# Ranking antibody variants against 2'-deoxynucleoside 5'-phosphate N-hydrolase 1

The target is 2'-deoxynucleoside 5'-phosphate N-hydrolase 1: MNIYFCGSIRGGRQDVNIYQRIVKKLQQYGTVLTEHVSSGSLSEKGEDAALDGDKAIHDRDVEWLMMADVIVAEVTQPSLGVGYELGRAVALNKRVFCLFRPSSGKVLSAMIRGASTNSLFQVRDYTEDEVESILEKYFNTIGKN

The starting antibody Fv, with each chain numbered sequentially: VH: QVQLQESGPGLVKPSETLSLTCTVSGFSVSDANWHWVRQAPGKGLEWLGVIYVNGLAIYNTPFTSRLTISVDTSKNQFSLKLSSVTAADTAVYYCARLRITELDHWGQGTLVTVSS VL: EIVLTQSPDFQSVTPKEKVTITCRASQSISKFLHWYQQKPDQSPKLLIKHATTLESGIPSRFSGSGSGTDFTLTINSLEAEDAATYYCQQGFAFPWTFGQGTKLEIK

Predicted starting complex, target first:
């Protein structure tokens, strides 16, 4: 099972700590494809280098989305990149699991929360203590059938 | 001209922590993602892990409980700590820079021997 | 984990001959396969990136082909300096993996 994880490159240390826990847990269920951080380093280097690098990053990430069986997104920290990837994933009819922390005090975009269904696109509010058990329940559920 | 250089003790006792530093010159450590790869004598290359520009580290499965990769931006360095070492951890250790999914610059490597 | 299997493990070759090394992935990795050359007592050096793209400064006698699961490194007129161990590497998924290596020696 190919699992594509995405989260914001602009998140703080709390976000990075939870991303590490999520990725570690996901590795128990499949092959984790990780894009989430590489695009920031290339796009910050200058326009001429960024133009060639930005296309390579975009095309790589689209390829990963096409090959993924499941997309898991931590959506607490707003990110245009994550939003774009989720939109592409919906258009590709991919299975998507979004994780949001209400304790952040942030409001999740209506474009993401409103896309939620009981089927392919799910949004789950969570606390940090719950994240491993929520992932376990999710993957056990999609593993039936 | 991007250059990477590994440094650290060449001899580490069993059960202790192996600690290595990669010094980056000609490039900011904050502007790329950085990898550690090792090679046991006479063996192939083994990927250990990566640290991303935002501080996220991802480790190869056998190392998740004893490997830590970190960055020191003030010294333009990134580092590796591998705890509870055994003779099986004897290897040449390389640091490397990520481009897209390939490693385009490598350090010269440093041999670390685990022996009593 | 994505296993990369190289063939052959070892080959003794005559200068100016054409050499072909294969790398087979246990699942599709698209074109995210890279080739490295490692000479004795040296660090690996990137030769081919994204299956087919020659890295800057690498001689044109080196070429790569393939996509998906089957990949090939070709040396079209072997030179003595090409005696080395060659590794393929995938960067498609974690953990990142290398092939077991192919050692080329000059007769």
């Amino acid at each position: 099972m190919n699992i594509y994880f995405c989260g914001s490159i602009r998140g703080g240390r709390q976000d990075v700590n939870i991303y590490q826990r999520i990725v570690k847990k996901l590795q128990q269920y499949g092959t984790v494809l990780t894009e989430h951080v590489s695009s920031g380093s290339l796009s910050e280097k200058g326009e001429d280098a960024a133009l060639d690098g930005d296309k390579a990053i975009h095309d790589r990430d689209v390829e990963w989305l096409m090959m993924a069986d499941v997309i898991v997104a931590e959506v607490t920290q707003p990110s245009l990149g994550v939003g774009y990837e989720l939109g592409r994933a919906v258009a590709l009819n991919k299975r998507v699991f979004c994780l949001f922390r209400p304790s952040s005090g942030k409001v999740l975009s209506a474009m993401i929360r409103g896309a939620s269904t009981n089927s392919l696109f799910q949004v789950r509010d969570y606390t940090e203590d719950e994240v491993e058990s929520i992932l376990e329940k999710y993957f056990n559920t999609i593993g039936k059938n | 001209q991007v250059q990477l250089q590994e440094s650290g003790p060449g001899l580490v006792k069993p059960s202790e922590t192996l600690s290595l530093t990669c010094t980056v010159s000609g490039f900011s450590v904050s502007d790329a993602n950085w990898h550690w790869v090792r090679q046991a004598p006479g063996k192939g290359l083994e990927w250990l892990g990566v640290i991303y520009v935002n501080g996220l580290a991802i480790y190869n499965t056998p190392f998740t409980s004893r490997l830590t990769i970190s960055v020191d931006t003030s010294k333009n360095q990134f580092s590796l700590k591998l705890s509870s070492v055994t003779a099986a951890d004897t290897a040449v250790y390389y640091c490397a820079r990520l481009r897209i999914t390939e490693l385009d610059h490598w350090g010269q490597g440093t041999l670390v021997t685990v022996s009593s | 984990e994505i296993v990369l299997t190289q063939s052959p493990d070892f080959q003794s070759v005559t200068p100016k001959e054409k050499v072909t090394i294969t790398c087979r992935a246990s699942q599709s990795i698209s074109k995210f396969l890279h080739w490295y050359q490692q000479k004795p007592d040296q660090s690996p050096k990137l030769l081919i990136k994204h299956a087919t793209t020659l890295e800057s400064g690498i001689p044109s006698r080196f070429s790569g082909s393939g996509s998906g699961t089957d990949f090939t490194l070709t040396i079209n007129s072997l030179e003595a300096e090409d005696a080395a161990t060659y590794y393929c590497q995938q960067g498609f998924a974690f953990p990142w993996t290398f092939g077991q290596g192919t050692k080329l020696e000059i007769k």

All structures and binding outcomes here are computational predictions, and none has been measured.

1. Light Phe92 to Tyr, in CDR-L3, is predicted to impair binding relative to the start. The phenylalanine lies against target Leu33, Trp64 and Met67, and its backbone hydrogen-bonds to Trp64. The mutant cannot be placed reliably, so we can only infer that a hydroxyl is unwelcome in this greasy patch.

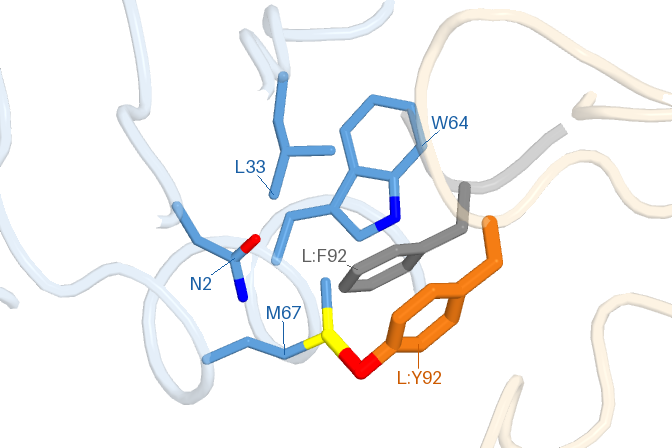
Light Phe92 to Tyr, with the old side chain gray, the new one orange, and target Asn2, Leu33, Trp64 and Met67 blue. Each close-up shows one of several predicted models, with close polar atoms joined by dashes; the text counts only contacts that most of the models share.

2. Heavy Ala57 to His, in CDR-H2, with light Ala93 to Asn, in CDR-L3, is far inferior by the score. The backbone of heavy Ala57 hydrogen-bonds to target Gln20, while light Ala93 grazes the target strand at Thr31, Val32 and Leu33. Both changes add bulk, but the mutant's structure is uncertain and neither can be blamed alone.

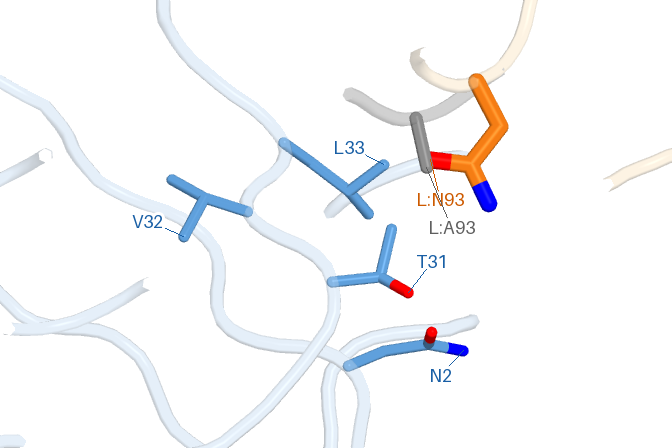
Light Ala93 to Asn, beside target Asn2, Thr31, Val32 and Leu33.

3. With light Ala93 to Tyr, predicted affinity falls sharply, and the start remains the running best. Again, no dependable structure emerges. Since even alanine's methyl group reaches the target strand, there may be no room for an aromatic ring.

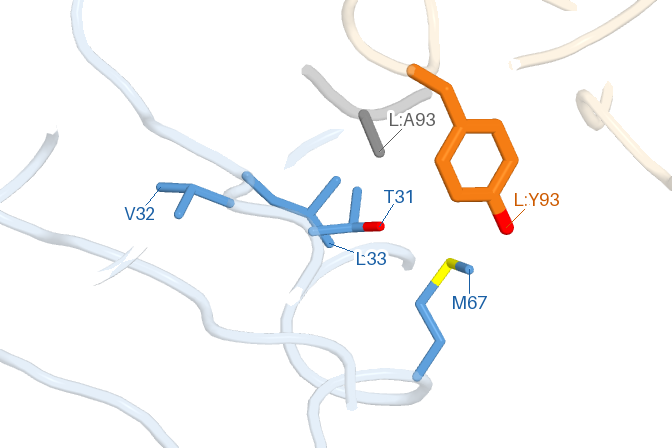
Light Ala93 to Tyr, near target Thr31, Val32, Leu33 and Met67.

4. Light Ala93 to Gly is predicted to improve binding and becomes the running best. Glycine only skims target Thr31 and Val32, but contacts appear elsewhere: heavy Asn33 with target Val37, heavy Ile100 with target Arg60, and light Ser30 with target Met67. Removing the side chain may let the antibody settle closer, which fits the poor showing of larger residues here.

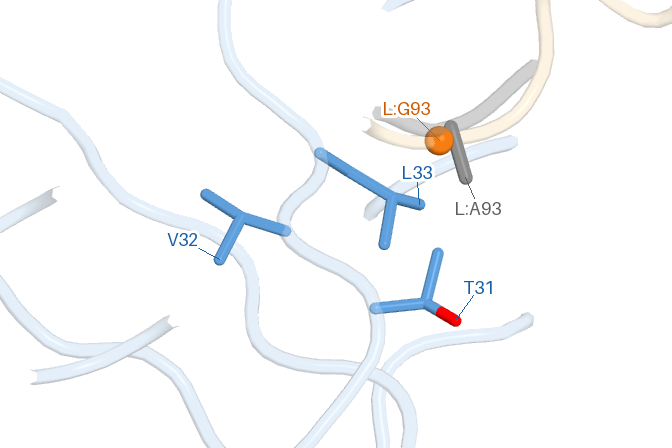
Light Ala93 to Gly, beside target Thr31, Val32 and Leu33.

5. Light Phe92 to Leu with light Phe94 to Tyr leaves predicted affinity about level, and neither is kept. Leucine holds on to target Leu33 and Met67 but gives up Asn2 and Trp64. The tyrosine preserves both the packing against target Thr34 and the backbone pairing with Val32, a bond that needs no particular side chain.

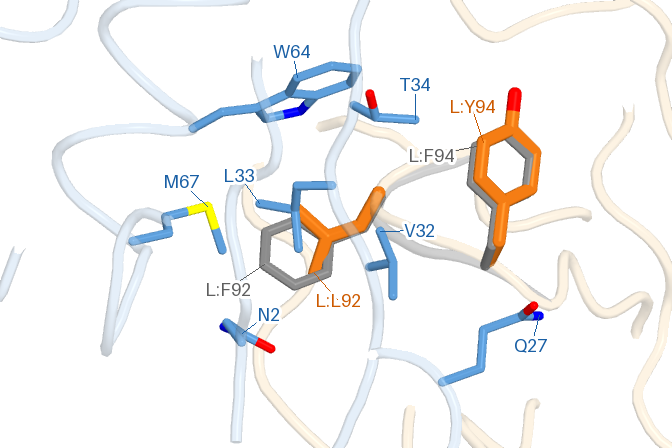
Light Phe92 to Leu and Phe94 to Tyr, with target residues including Val32, Leu33, Thr34, Trp64 and Met67.

6. Heavy Tyr52 to His, in CDR-H2, roughly ties with the running best by the score and is set aside. Tyrosine hydrogen-bonds to the backbone of target Thr34 and rests on Glu35 and His36, whereas the smaller histidine just brushes His36 and Val37. Light Phe32 loses target Trp64, but gains such as a hydrogen bond from heavy Asn33 to the target Val37 backbone may compensate.

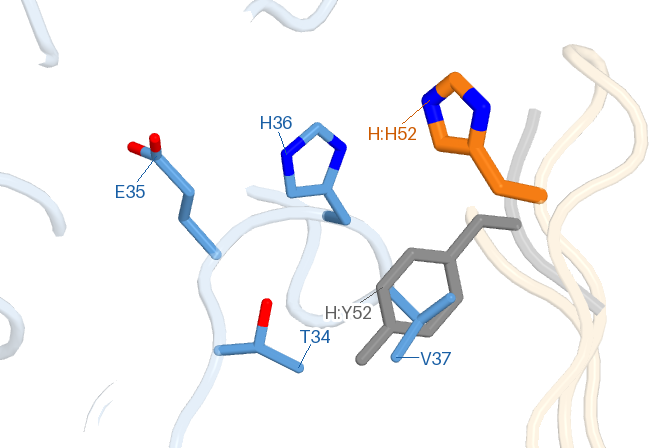
Heavy Tyr52 to His, near target Thr34, Glu35, His36 and Val37.

7. For light Ser30 to Tyr, in CDR-L1, the predicted effect is negative, so serine stays. Both residues contact target Glu63 and Met67, but only serine hydrogen-bonds to the glutamate. Tyrosine probably carries its hydroxyl too far out to do the same job. Heavy Asn33 also loses its contact with target Val37.

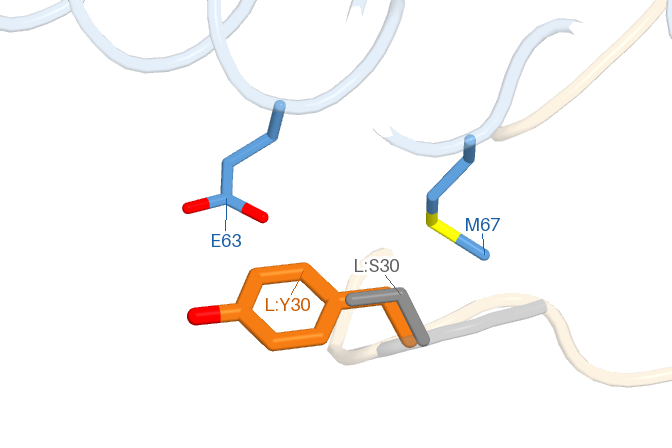
Light Ser30 to Tyr, beside target Glu63 and Met67.

8. Heavy Ile100 to Leu, in CDR-H3, is expected to enhance affinity and is carried forward. Leucine keeps the packing against target Ala56 and Arg60 and the backbone hydrogen bond to Arg60, and it also reaches Ile57. The side chains are the same size, so leucine's branching probably suits this helix better. The gain comes even though heavy Asn33 loses target Val37 and heavy Thr101 loses target Arg60.

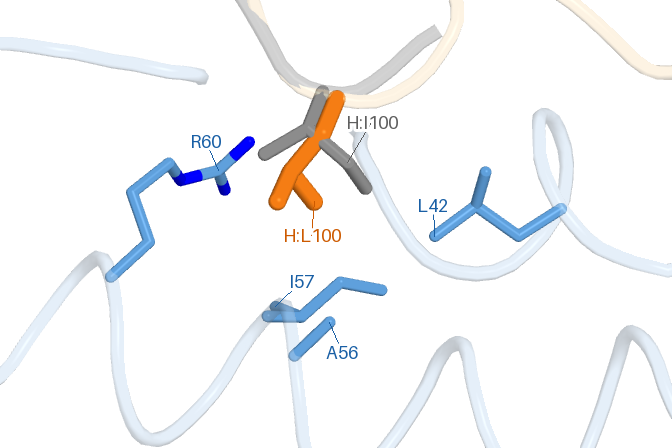
Heavy Ile100 to Leu, among target Leu42, Ala56, Ile57 and Arg60.

9. Heavy Leu100 to Val with light Phe92 to Leu is expected to reduce affinity greatly, and the pair is dropped. Valine retains target Arg60 but no longer reaches Ala56 or Ile57. The light-chain leucine loses target Asn2 and Trp64, including the backbone hydrogen bond. Because that change is tolerated in mutant 5, the short valine is the likelier cause, though it is not tested alone.

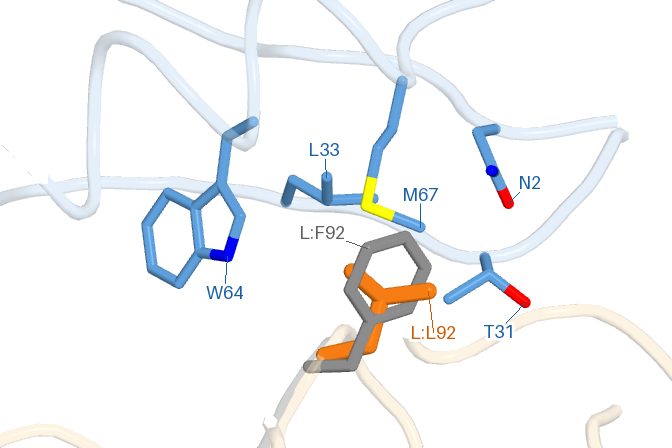
Light Phe92 to Leu, with target Asn2, Thr31, Leu33, Trp64 and Met67.

10. Heavy Asp31 to Thr, in CDR-H1, with heavy Tyr52 to Leu has a roughly neutral predicted effect, so the running best stands. Threonine loses a backbone pairing with target Ser41. Leucine cannot make tyrosine's hydrogen bond to target Glu35, but lies against His36 and Val37. Light Phe92 loses its hydrogen bond to target Trp64 while light Phe94 gains target Val37, so nonpolar packing may offset the missing bonds.

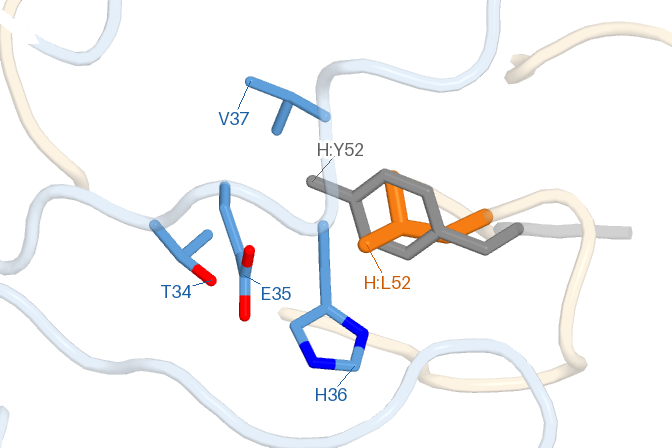
Heavy Tyr52 to Leu, near target Thr34, Glu35, His36 and Val37.

11. With heavy Asn33 to Asp, in CDR-H1, and light Phe32 to Tyr, in CDR-L1, predicted affinity rises, and both join the running best. Aspartate trades a hydrogen bond to target Glu35 for one to the Ser38 backbone, and nestles against Val37 and Ser38. Tyrosine keeps the ring's contacts with target Arg60, Glu63 and Trp64 and adds a hydrogen bond to Glu63, a natural partner for a hydroxyl. Heavy Phe27 and Asp31 gain contacts around target Gly40, while light Ser30 loses packing against target Glu63 and light Phe92 its bond to target Trp64. Either change, or both, could account for the gain.

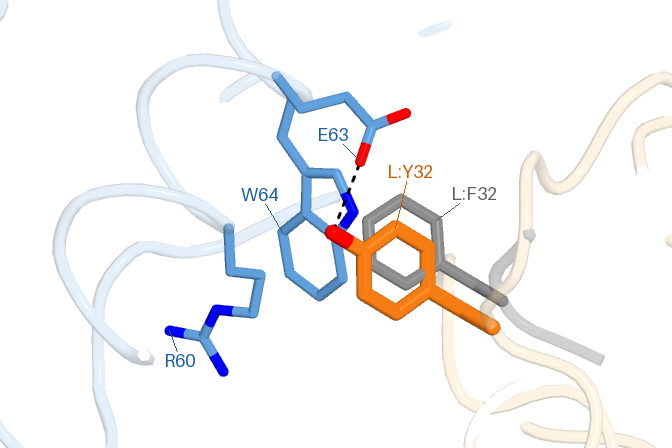
Light Phe32 to Tyr, beside target Arg60, Glu63 and Trp64.

12. Light Lys49 to Asp, in the framework, makes little difference to predicted binding and is not kept. Lysine forms a salt bridge with target Asp48, whereas aspartate finds no stable partner. Heavy Asn54 also loses target Val16, and heavy Arg99 rearranges at target Ser41. The contacts do not explain why reversing the charge costs so little.

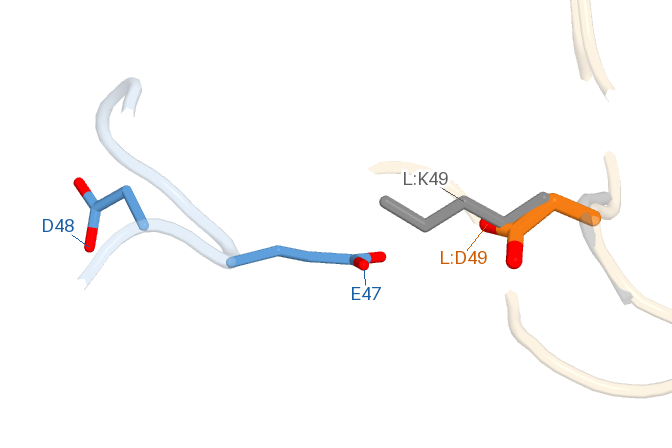
Light Lys49 to Asp, near target Glu47 and Asp48.

13. Light Ile29 to Tyr, in CDR-L1, with light Gly91 to Met, in CDR-L3, is predicted to impair binding severely, and both are discarded. Before and after, these positions only graze target Met67 and Trp64, respectively. Light Tyr32, however, loses its packing against target Glu63. The added bulk may distort the light-chain loops, though the two changes cannot be separated.

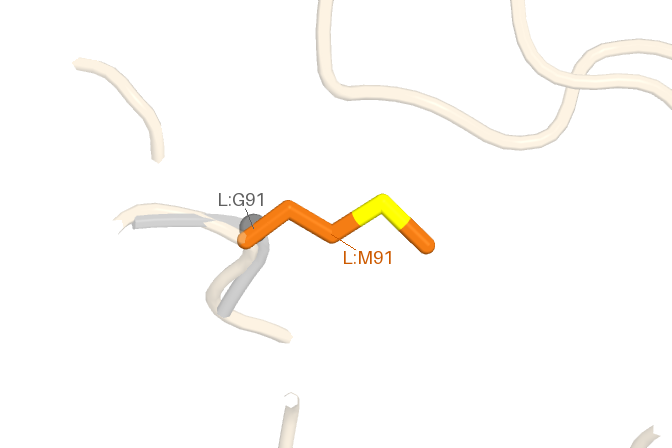
Light Gly91 to Met, with no target residue close enough to be drawn.

14. Light Phe92 to Leu, on its own, is about equal by the score, and phenylalanine stays. Leucine covers target Leu33, Trp64 and Met67 but misses Asn2, and light Phe94 loses packing against target Val32. This patch seems to need a nonpolar side chain more than a ring, which adds to the suspicion about valine in mutant 9.

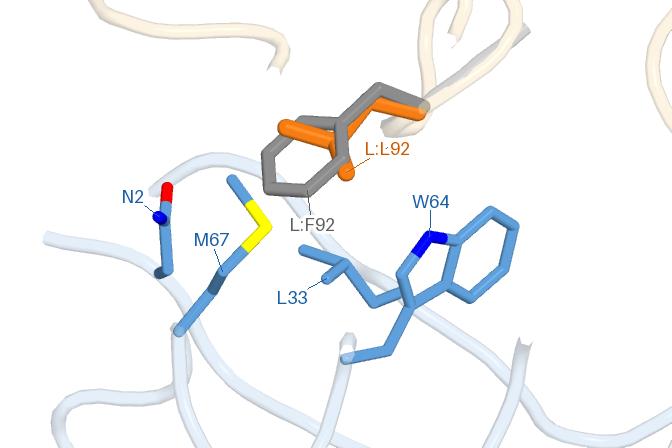
Light Phe92 to Leu, among target Asn2, Leu33, Trp64 and Met67.

15. Heavy Tyr52 to Phe leaves predicted affinity essentially unchanged and is not adopted. In the running best, tyrosine lies against target His36 and Val37 without a hydrogen bond, and phenylalanine keeps the His36 contact. The hydroxyl appears dispensable.

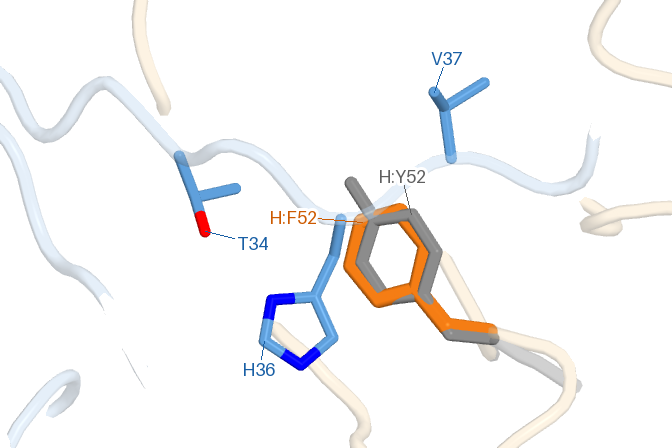
Heavy Tyr52 to Phe, beside target Thr34, His36 and Val37.

16. For heavy Val53 to Ser, in CDR-H2, the predicted effect is about neutral, so valine remains. Serine turns a glancing contact with target Ser38 into a hydrogen bond, while heavy Asn54 loses target Val16. The new bond may do little more than replace one with water.

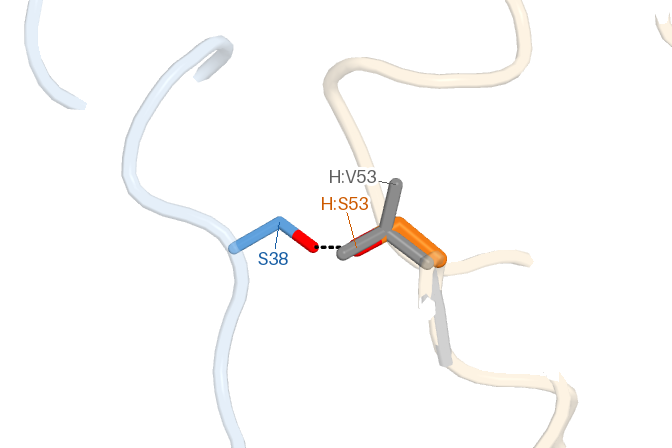
Heavy Val53 to Ser, next to target Ser38.

17. Heavy Tyr52 to His, now on the updated running best, is again comparable by the score and is not kept. Packing against target His36 and Val37 fades to a faint touch. Nearby, heavy Phe27 and Asp31 lose target Gly40, while heavy Val50 gains target Val37 and heavy Asp33 bonds to the target Ser39 backbone. This target loop seems to accept several similarly good arrangements.

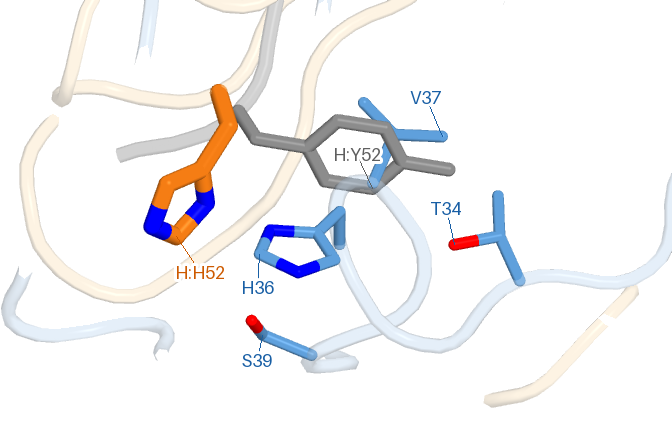
Heavy Tyr52 to His, near target Thr34, His36, Val37 and Ser39.

The overall best is mutant 11, which is far superior to the start by the score and has a confidently predicted interface. It carries heavy Asn33 to Asp, heavy Ile100 to Leu, light Phe32 to Tyr and light Ala93 to Gly.

Its sequence is: VH: QVQLQESGPGLVKPSETLSLTCTVSGFSVSDADWHWVRQAPGKGLEWLGVIYVNGLAIYNTPFTSRLTISVDTSKNQFSLKLSSVTAADTAVYYCARLRLTELDHWGQGTLVTVSS VL: EIVLTQSPDFQSVTPKEKVTITCRASQSISKYLHWYQQKPDQSPKLLIKHATTLESGIPSRFSGSGSGTDFTLTINSLEAEDAATYYCQQGFGFPWTFGQGTKLEIK

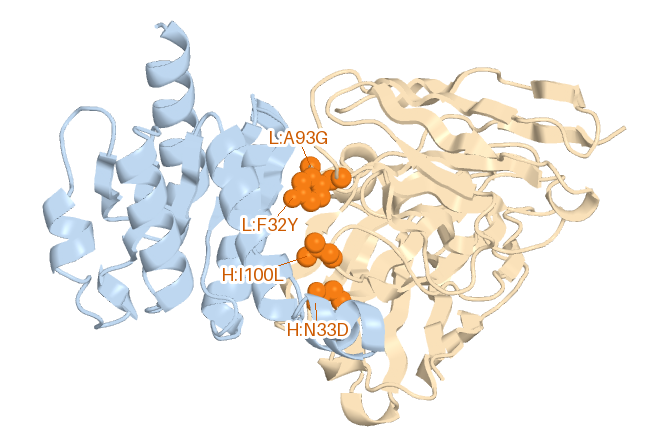
The whole final complex, with the target pale blue, the binder pale orange and the side chains that differ from the start as orange spheres.

Along the target helix from Ala56 to Met67, the predictions favor well-fitted nonpolar side chains flanked by hydrogen-bond donors. That means leucine at heavy 100, phenylalanine or leucine at light 92, and serine at light 30 to bond with target Glu63. Light Tyr32, which also bonds to that glutamate, is favored as a pair with heavy Asp33, which meets the target loop at Val37 and Ser38. Beside the target strand, glycine does best at light 93, next to the backbone pairing of light Phe94 with target Val32.

The final model also has salt bridges from heavy Arg97, Arg99 and Asp104 to target Glu44, Asp48 and Lys45, respectively, though no mutant changes those residues. Heavy 52, heavy 53 and light 49 tolerate the changes tried without benefiting. The predictions argue against tyrosine at light 30 or 92 and larger residues at light 93. On the weaker evidence of paired changes, they also argue against shortening heavy 100 or enlarging light 29 and 91 together.